Sequence variants of a nanobody designed against the ATP synthase epsilon subunit

The starting design was a nanobody (VHH) directed at the epsilon subunit of ATP synthase F1 from Aquificota. It lay across the target's strands, using all three complementarity-determining regions (CDRs) and part of its framework.

Target sequence: MKLLSLNLITPEKKETFNIRYLSLEDVEGSLGIYPEHQDFITVLTRSIGHFVDQEGKKIYIAYDYGILNVEKNRVSLVTRTAVKGESVEEIKEELSKRISRIEVFEKKLRENIQILERMIMKQIVEVERG

Starting design: QVQLQESGGGLVQAGGSLRLSCAASGNIRSIDTAGWYRQAPGKERELVAGIYGEGYTDYADSVKGRFTISRDNAKNTVYLQMNSLKPEDTAVYYCAVWLRVRSLDSEARDYWGQGTQVTVSS

Computed backbone of the complex, before any changes:
């Protein structure tokens, strides 16, 4: 039995699974990965896919934009967040919630950076005046 | 909705052959993954053969070399050719399909056939 090693990589963790087949969607459309697939790298769209585990069970995966790297039988999916499960509705809802939290945090960080930039510029002007 | 009609099961002597068919009908957009599973009395359902994506095939070790999965995309039909049948192949055989998922707004579902009995006598 031939297997892929699927690595799901997010900022918080890395998960690894032995799987028979992976189906995803990238910027070009539908994408299927099987053992001994040629090596490549691509950009994933925010979407839902599935994989078939060692026992033949189908597991859904919802993922954010990211990068897929296929090297030999190692498959790495690098994204901000991904959710696995057997209920499409539940994982779609959980993914949306996680993405919303990430985007709120990123917005606040950007606003704080803009405030800091204005403070630095004000300090530079004050030093030059003297 | 997708509906699956299985056929081709029955009683056969050991060493014989059967060809199972699974015709999909209804609102079919794109089938990405299809497979044949079997369940013998008192056992768990197991994957027998799968056909994925553009045609990659996979088989359980117990049937490799004897069974061949194939499909005809024009007819939305998946086949299982079973050769050199053994009494231990006796089971209810199920066809399953998954539609290709293209966005978070798409509804992904497992579709299963009703099952067809295969009985192999010694």

All structures and effects described here were computed, and each outcome was decided by a prediction of the interface rather than by an assay. Numbering is sequential along each chain and follows no antibody scheme. Residues belong to the binder unless marked as the target's.

In CDR1, Asp32 and Thr33 hydrogen-bonded to target Ser23 and His50, respectively. In CDR2, Tyr52 rested on target Tyr21, Tyr56 lay against a target loop, and Asp58 formed a salt bridge with target Arg20. Framework residues Tyr37 and Leu47 both met target Gly56. CDR3 extended across the strands to a helix, where Leu104 contacted target Lys92 and Leu95. Each variant was made from, and compared with, the best design so far, termed the reference.

Variant 1. The edits p.Ala108Gly/p.Arg109Tyr lay in CDR3, where Ala108 had rested on target Tyr60 and Arg109 had only grazed it. In this mutant, predicted target binding was diminished. Tyr109 reached target Val88, but Gly108 made no lasting contact. Loss of the alanine methyl group, or a more flexible backbone, may have outweighed the new packing. The starting design remained the reference.

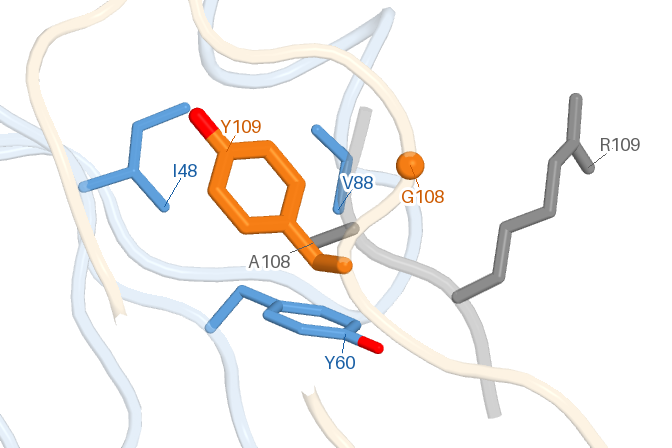
Edits p.Ala108Gly/p.Arg109Tyr beside target Ile48, Tyr60 and Val88, with old side chains in gray, new ones in orange and target residues in blue. Each close-up shows one of several predicted models, with close polar atoms joined by dashes; only those that persist from model to model count as bonds in the text.

Variant 2. Before p.Tyr56Met/p.Asp58Pro/p.Asp110Glu, Tyr56 had covered target Tyr34 and Pro35, Asp58 had paired with target Arg20, and Asp110 in CDR3 had hydrogen-bonded to target Tyr60. Judged against the reference, the edits conferred greatly diminished predicted binding. No reliable binding pose emerged. An aromatic ring and a salt bridge were removed together, and proline may have distorted the backbone, so no single cause could be assigned.

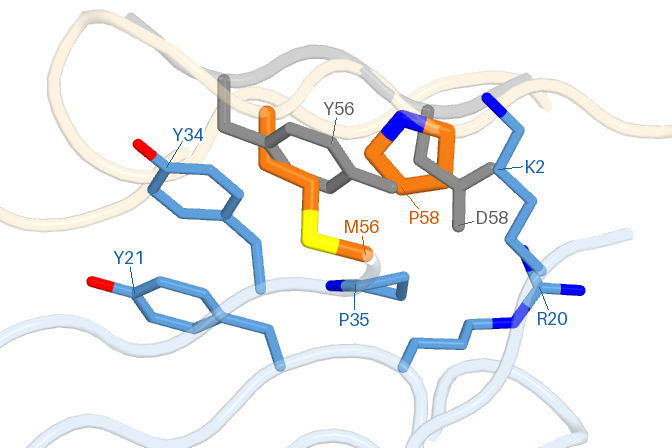
Edits p.Tyr56Met/p.Asp58Pro, overlaid on the reference pose, near target Arg20, Tyr34 and Pro35.

Variant 3. The edits p.Tyr56Asp/p.Asp58Leu replaced the ring on target Tyr34 and Pro35 and the carboxylate facing target Arg20. Introducing them gave a steep decline in predicted binding. The binder could not be placed with certainty. The chemistry was probably mismatched at both sites, with a charge facing ring surfaces and a hydrocarbon facing arginine.

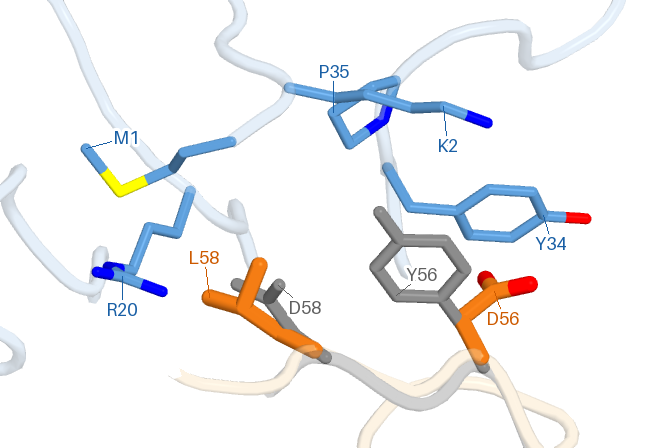
Edits p.Tyr56Asp/p.Asp58Leu, overlaid on the reference pose, near target Arg20, Tyr34 and Pro35.

Variant 4. In p.Tyr56Gln/p.Asp110Ile, an amide replaced the ring on target Tyr34 and Pro35, and a branched hydrocarbon replaced the hydrogen-bond partner of target Tyr60. The mutant's modelled binding was sharply diminished, and its position was unresolved. Glutamine offers less flat surface than tyrosine, and the isoleucine side chain cannot hydrogen-bond; either could have contributed.

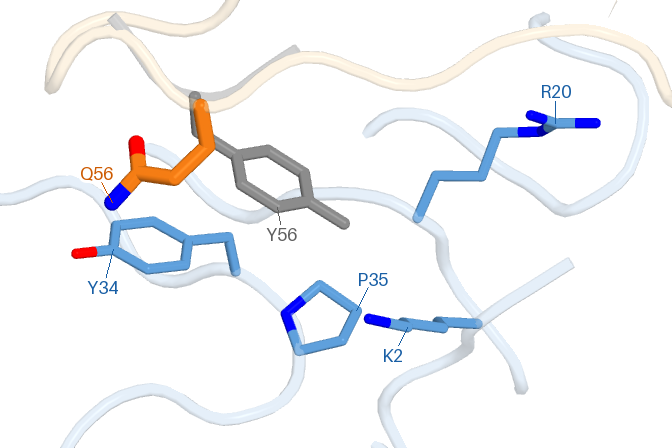
Edit p.Tyr56Gln, overlaid on the reference pose, near target Tyr34 and Pro35.

Variant 5. The edits p.Gly53Ala/p.Tyr56Phe/p.Arg109Gly altered the same tyrosine, together with Gly53 in CDR2 and Arg109, which had brushed target Tyr21 and Tyr60, respectively. Relative to the reference, they conferred much weaker predicted binding. No dependable pose was obtained, although position 56 was still aromatic. The tyrosine hydroxyl may have mattered, or removing one glycine and adding another may have reshaped the loops.

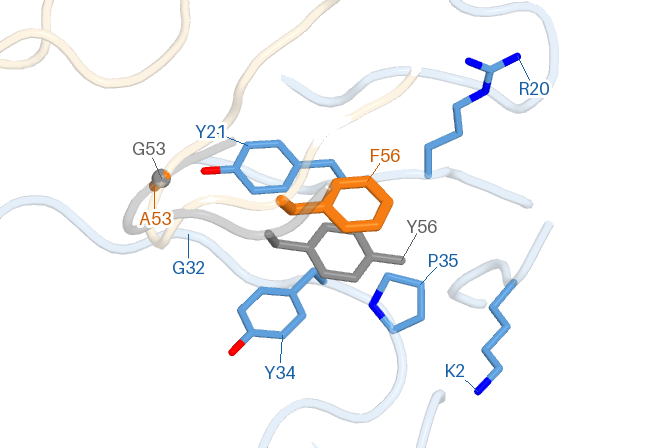
Edits p.Gly53Ala/p.Tyr56Phe near target Tyr21, Gly32, Tyr34 and Pro35.

Variant 6. Before p.Asp32Asn/p.Leu104Tyr/p.Asp105Glu, Asp32 had contacted target Ser23 and His50, and Asp105 had lightly touched target Lys92. Leu104 had nestled among target Arg46, Ser47, Ile48, Lys92 and Leu95. Introducing the edits produced a large decline in computed binding, with no well-defined complex. Tyrosine may have been too bulky for the leucine site, although its effect was not isolated.

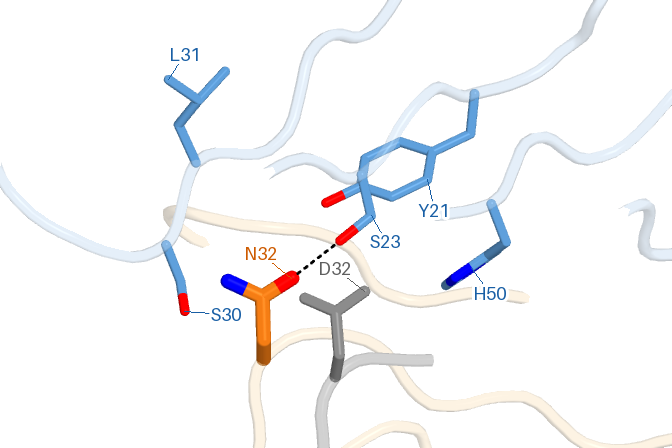
Edit p.Asp32Asn near target Tyr21, Ser23 and His50.

Variant 7. The edits p.Tyr59Glu/p.Trp98Asp/p.Arg109Leu replaced a CDR3 tryptophan that had lain against target Lys58, and two residues in marginal contact with target Arg20 and Tyr60. In this mutant, predicted binding was greatly diminished. No trustworthy pose was found, even though both new acids occupied positions near basic target residues. Charge may have been a poor substitute for the broad indole surface.

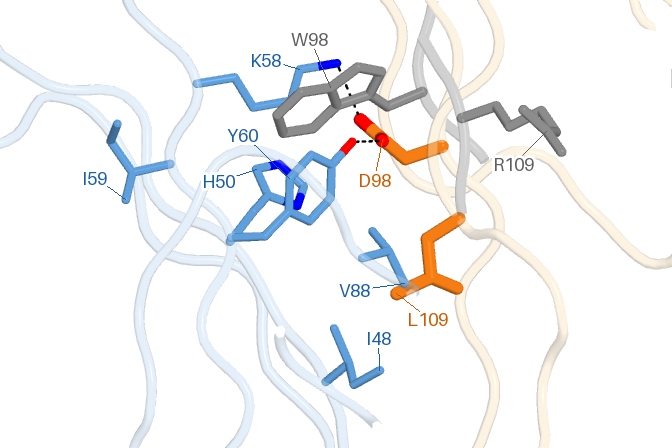
Edits p.Trp98Asp/p.Arg109Leu near target His50, Lys58, Tyr60 and Val88.

Variant 8. The edits p.Gly53Ser/p.Asp110Ser placed serines where glycine had skimmed target Tyr21 and aspartate had hydrogen-bonded to target Tyr60. Compared with the reference, still the starting design, they conferred far weaker modelled binding. The binder's placement was uncertain. Position 53 may have needed the backbone freedom of glycine, or Ser110 may have failed to reproduce the aspartate's bond.

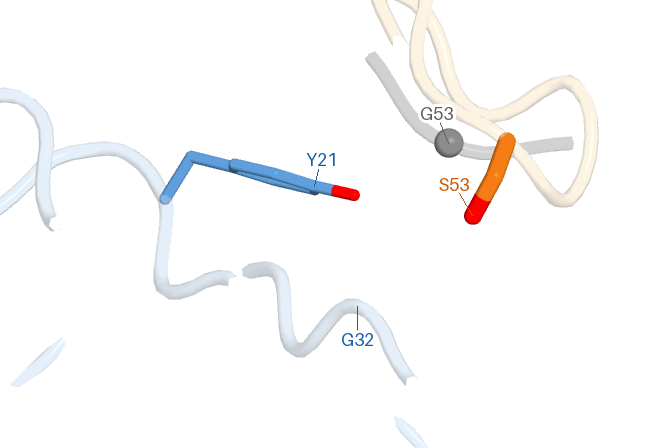
Edit p.Gly53Ser near target Tyr21 and Gly32.

Variant 9. Before p.Thr33Asp/p.Val101Pro/p.Ser106Glu, Thr33 had hydrogen-bonded to target His50, while in CDR3 Val101 had leaned on target Ile48 and Ser106 had scarcely reached target Lys92. Introducing the edits improved predicted binding, and this variant became the reference. Asp33 and Pro101 kept their predecessors' contacts, and the Glu106 backbone hydrogen-bonded to target Lys92. Tyr52, Tyr56 and Arg100 gained packing against target Val52, Tyr21 and His50, respectively, while Asp32 lost its bond to target Ser23. Proline may have stiffened CDR3 in a suitable shape, but the three contributions could not be separated.

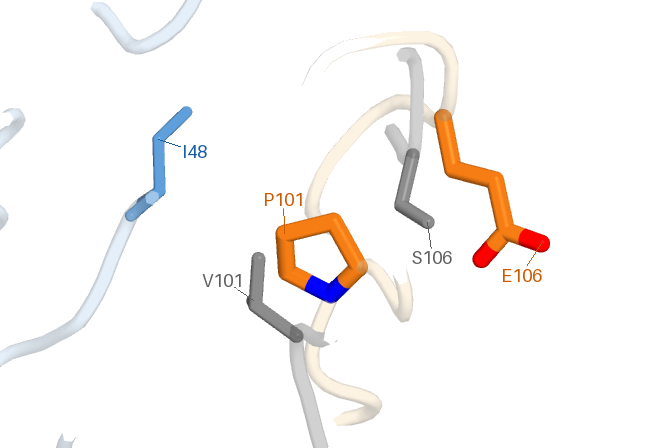
Edits p.Val101Pro/p.Ser106Glu, shown with target Ile48.

Variant 10. The edits p.Gly53Ser/p.Asp58Thr replaced the glycine bordering target Tyr21 and the aspartate paired with target Arg20. The mutant's predicted binding was much diminished, and no clear pose emerged. Neutral threonine cannot form a salt bridge, which offers one explanation, although Ser53 was also shared with variant 8.

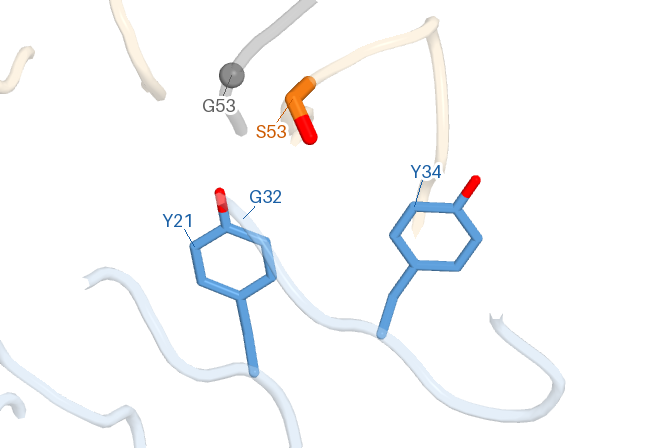
Edit p.Gly53Ser near target Tyr21, Gly32 and Tyr34.

Variant 11. Before p.Asp33Asn/p.Arg100Lys, Asp33 had hydrogen-bonded to target His50, and Arg100 had lain against target Ser23 and His50, with a hydrogen bond to the serine. Judged against the reference, the edits conferred improved predicted binding, and both were carried forward. Lys100 stayed against target Ser23 and formed a salt bridge with target Glu25. Asn33 made only faint contacts, while Trp98 gained packing and a hydrogen bond with target His50. The new charge pair and tryptophan contacts probably more than compensated for the bonds lost.

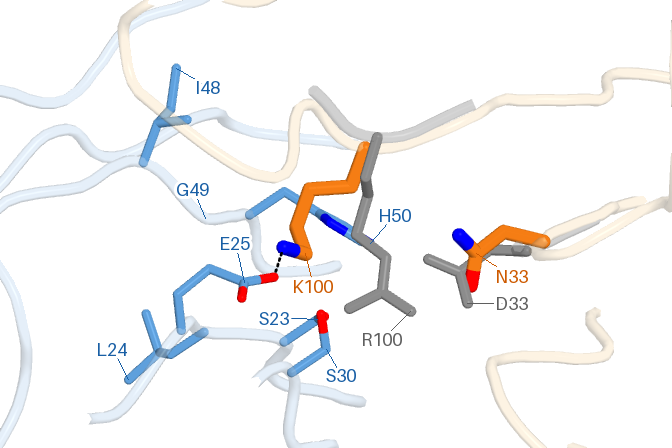
Edits p.Asp33Asn/p.Arg100Lys near target Ser23, Glu25 and His50.

Variant 12. The edits p.Gly53Asp/p.Tyr59Phe/p.Arg102Ser changed three residues with only glancing contacts: Gly53 with target Tyr21, Tyr59 with target Arg20, and Arg102 with target Glu25, Ser30 and Ser47. Introducing them gave a large decline in modelled binding. Asp53 hydrogen-bonded to target Tyr21 and the Ser102 backbone to target Ser47, but Lys100 lost its salt bridge with target Glu25. The new bonds may not have repaid that loss or the cost of replacing glycine.

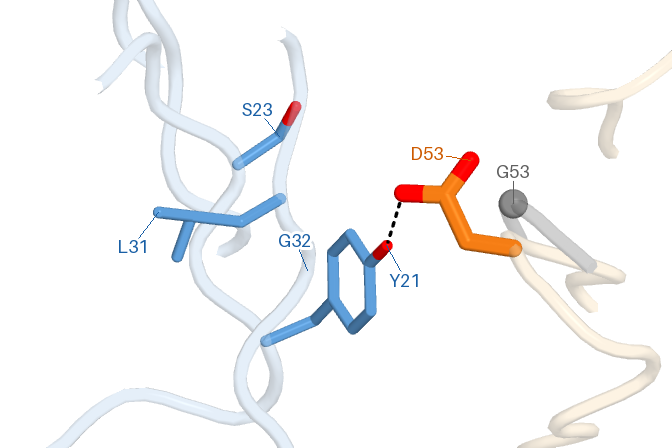
Edit p.Gly53Asp near target Tyr21, Ser23, Leu31 and Gly32.

Variant 13. Before p.Tyr52Arg/p.Gly53Ser/p.Tyr56Asp, both tyrosines had pressed against target Tyr21, with Gly53 at its edge. Tyr52 had also met target Val52, and Tyr56 target Tyr34 and Pro35. In this mutant, computed binding was severely diminished, and the complex was poorly defined. Two charged side chains were probably unsuited to this largely aromatic and nonpolar patch.

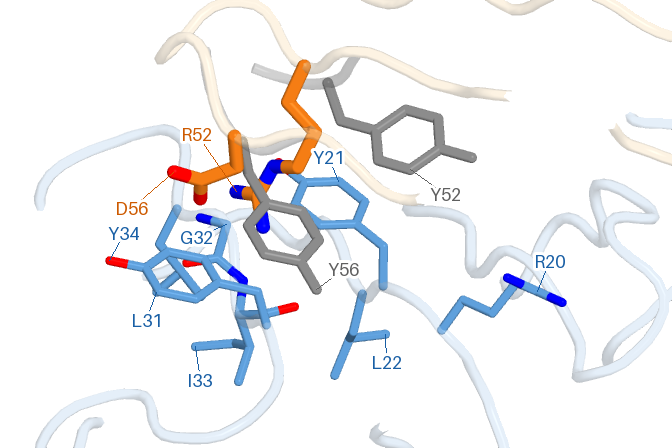
Edits p.Tyr52Arg/p.Tyr56Asp, overlaid on the reference pose, near target Arg20, Tyr21 and Tyr34.

Variant 14. The edits p.Tyr52Trp/p.Tyr56Ile/p.Arg102Tyr replaced the same two tyrosines on target Tyr21, and the arginine skirting target Glu25, Ser30 and Ser47. Relative to the reference, they conferred greatly diminished predicted binding. The binder could not be reliably positioned. Hydrophobic character alone seemed insufficient, perhaps because the larger indole and branched isoleucine fitted the patch poorly, although Tyr102 may also have contributed.

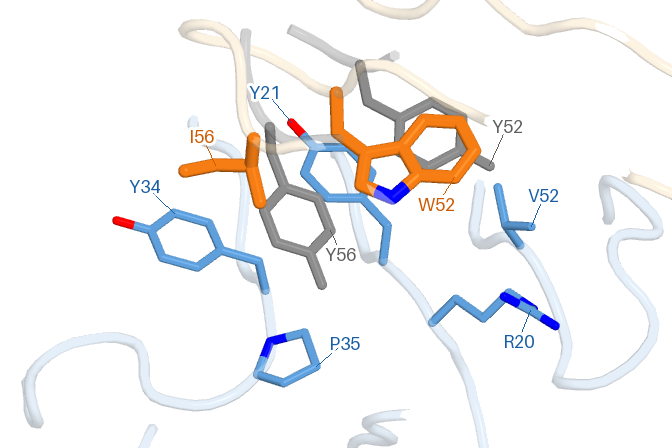
Edits p.Tyr52Trp/p.Tyr56Ile near target Tyr21, Tyr34, Pro35 and Val52.

Variant 15. The edits p.Gly53Asn/p.Tyr59Phe altered residues that had made slight contact with target Tyr21 and Arg20, respectively. Introducing them brought a steep decline in predicted binding. Asn53 only grazed target Tyr21 and Ser30. The Phe59 backbone hydrogen-bonded to target Arg20, and Lys100 to the backbone of target Leu24, while Trp98 lost its bond to target His50. These contacts did not readily explain so large a decline.

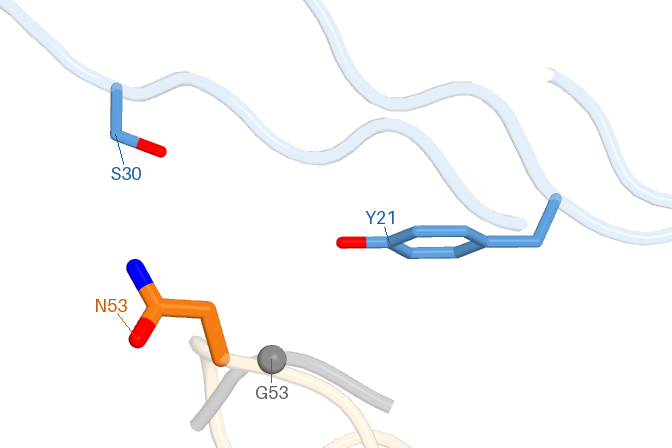
Edit p.Gly53Asn near target Tyr21 and Ser30.

Variant 16. Before p.Asn33Asp/p.Lys100Leu/p.Arg109Tyr, Asn33 had brushed target Tyr21 and His50, Lys100 had contacted target Ser23 and paired with target Glu25, and Arg109 had lacked a stable partner. The mutant's predicted binding was enhanced, and it became the reference. Asp33 hydrogen-bonded to target His50 and formed a salt bridge with target Lys58, while Leu100 settled against target His50, Lys58 and Tyr60. Leu104 gained packing against target Lys92, and Tyr109 made no lasting contact. Trp98 lost its contacts with target His50, and Asp110 lost a salt bridge with target Lys58. Because the opposite edit at position 33 had also accompanied a gain, the preferred residue there may have depended on position 100.

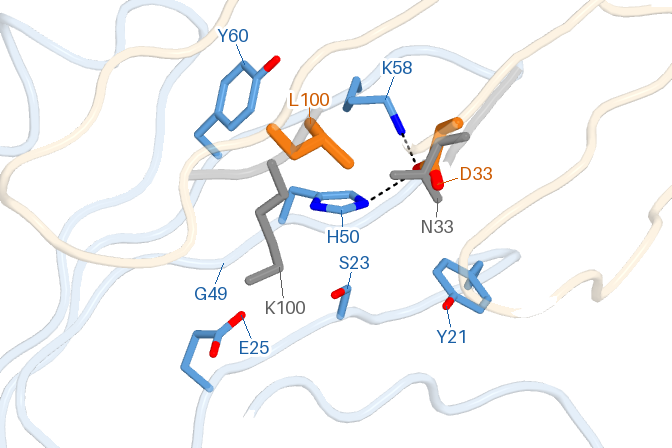
Edits p.Asn33Asp/p.Lys100Leu near target Glu25, His50, Lys58 and Tyr60.

Variant 17. The edits p.Asp33Tyr/p.Leu104Phe placed rings where aspartate had engaged target His50 and Lys58, and leucine had contacted target Arg46, Ser47, Lys92 and Leu95. Judged against the reference, they conferred far weaker predicted binding. Tyr33 had no persistent contact, whereas Phe104 stayed in its site, exchanging target Arg46 for Ile48. Leu100 lost contact with target Lys58 and Glu106 its bond to target Lys92, although Glu54 and Tyr59 gained bonds to target Tyr21 and Arg20, respectively. Loss of the aspartate's polar contacts was a plausible cause, and phenylalanine may also have shifted CDR3.

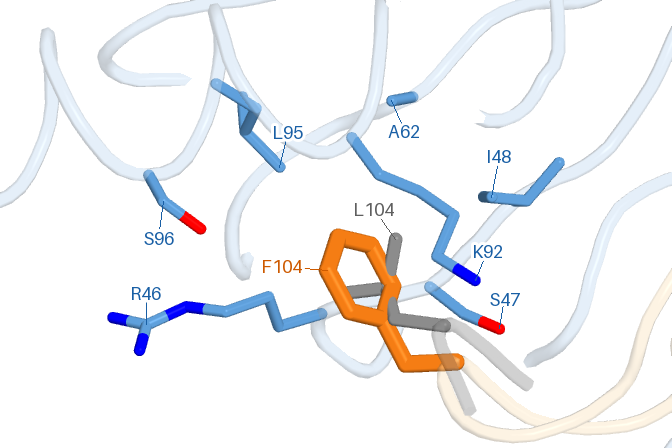
Edit p.Leu104Phe near target Arg46, Ser47, Ile48, Lys92 and Leu95.

The best design overall was variant 16, which differed from the start by p.Thr33Asp/p.Arg100Leu/p.Val101Pro/p.Ser106Glu/p.Arg109Tyr. It was predicted to bind far better than the starting design, and its interface was modelled with confidence.

Final design: QVQLQESGGGLVQAGGSLRLSCAASGNIRSIDDAGWYRQAPGKERELVAGIYGEGYTDYADSVKGRFTISRDNAKNTVYLQMNSLKPEDTAVYYCAVWLLPRSLDEEAYDYWGQGTQVTVSS

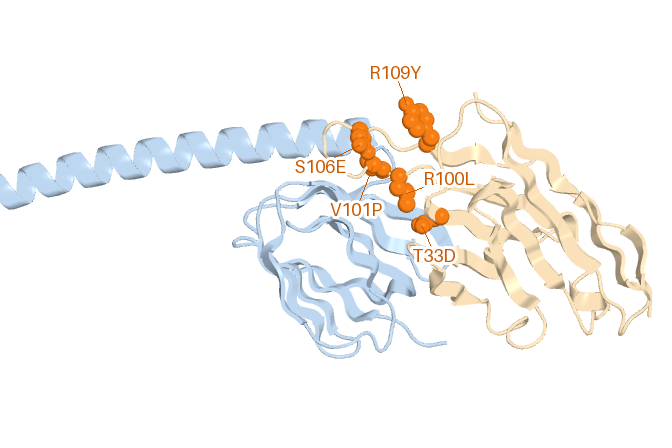
The final complex, with the target in pale blue, the binder in pale orange and side chains that differ from the start as orange spheres.

The predictions favored a binder that kept its CDR2 contacts: Tyr52 and Tyr56 against the patch around target Tyr21 and Tyr34, and an acidic residue, Asp58, opposite target Arg20. Framework residues Tyr37, Leu47 and Asp61 added contacts with target Gly56, Arg20 and Met1 but were never varied. At the center, the favored arrangement paired the carboxylate of Asp33 with target His50 and Lys58, and laid nonpolar Trp98 and Leu100 against that lysine. The rest of CDR3 supplied compact nonpolar side chains, with Pro101 on target Ile48, Leu104 between target Ser47 and Leu95, and Ala108 on target Tyr60 and Val88. The backbones of Leu104 and Glu106 hydrogen-bonded to target Lys92.

The predictions disfavored every variant that replaced Tyr52, Gly53, Tyr56, Asp58, Tyr59, Trp98 or Asp110, or put an aromatic ring at position 104. Added hydrogen bonds did not by themselves signal better predicted binding. Because every variant combined edits, these preferences remained inferences about individual positions.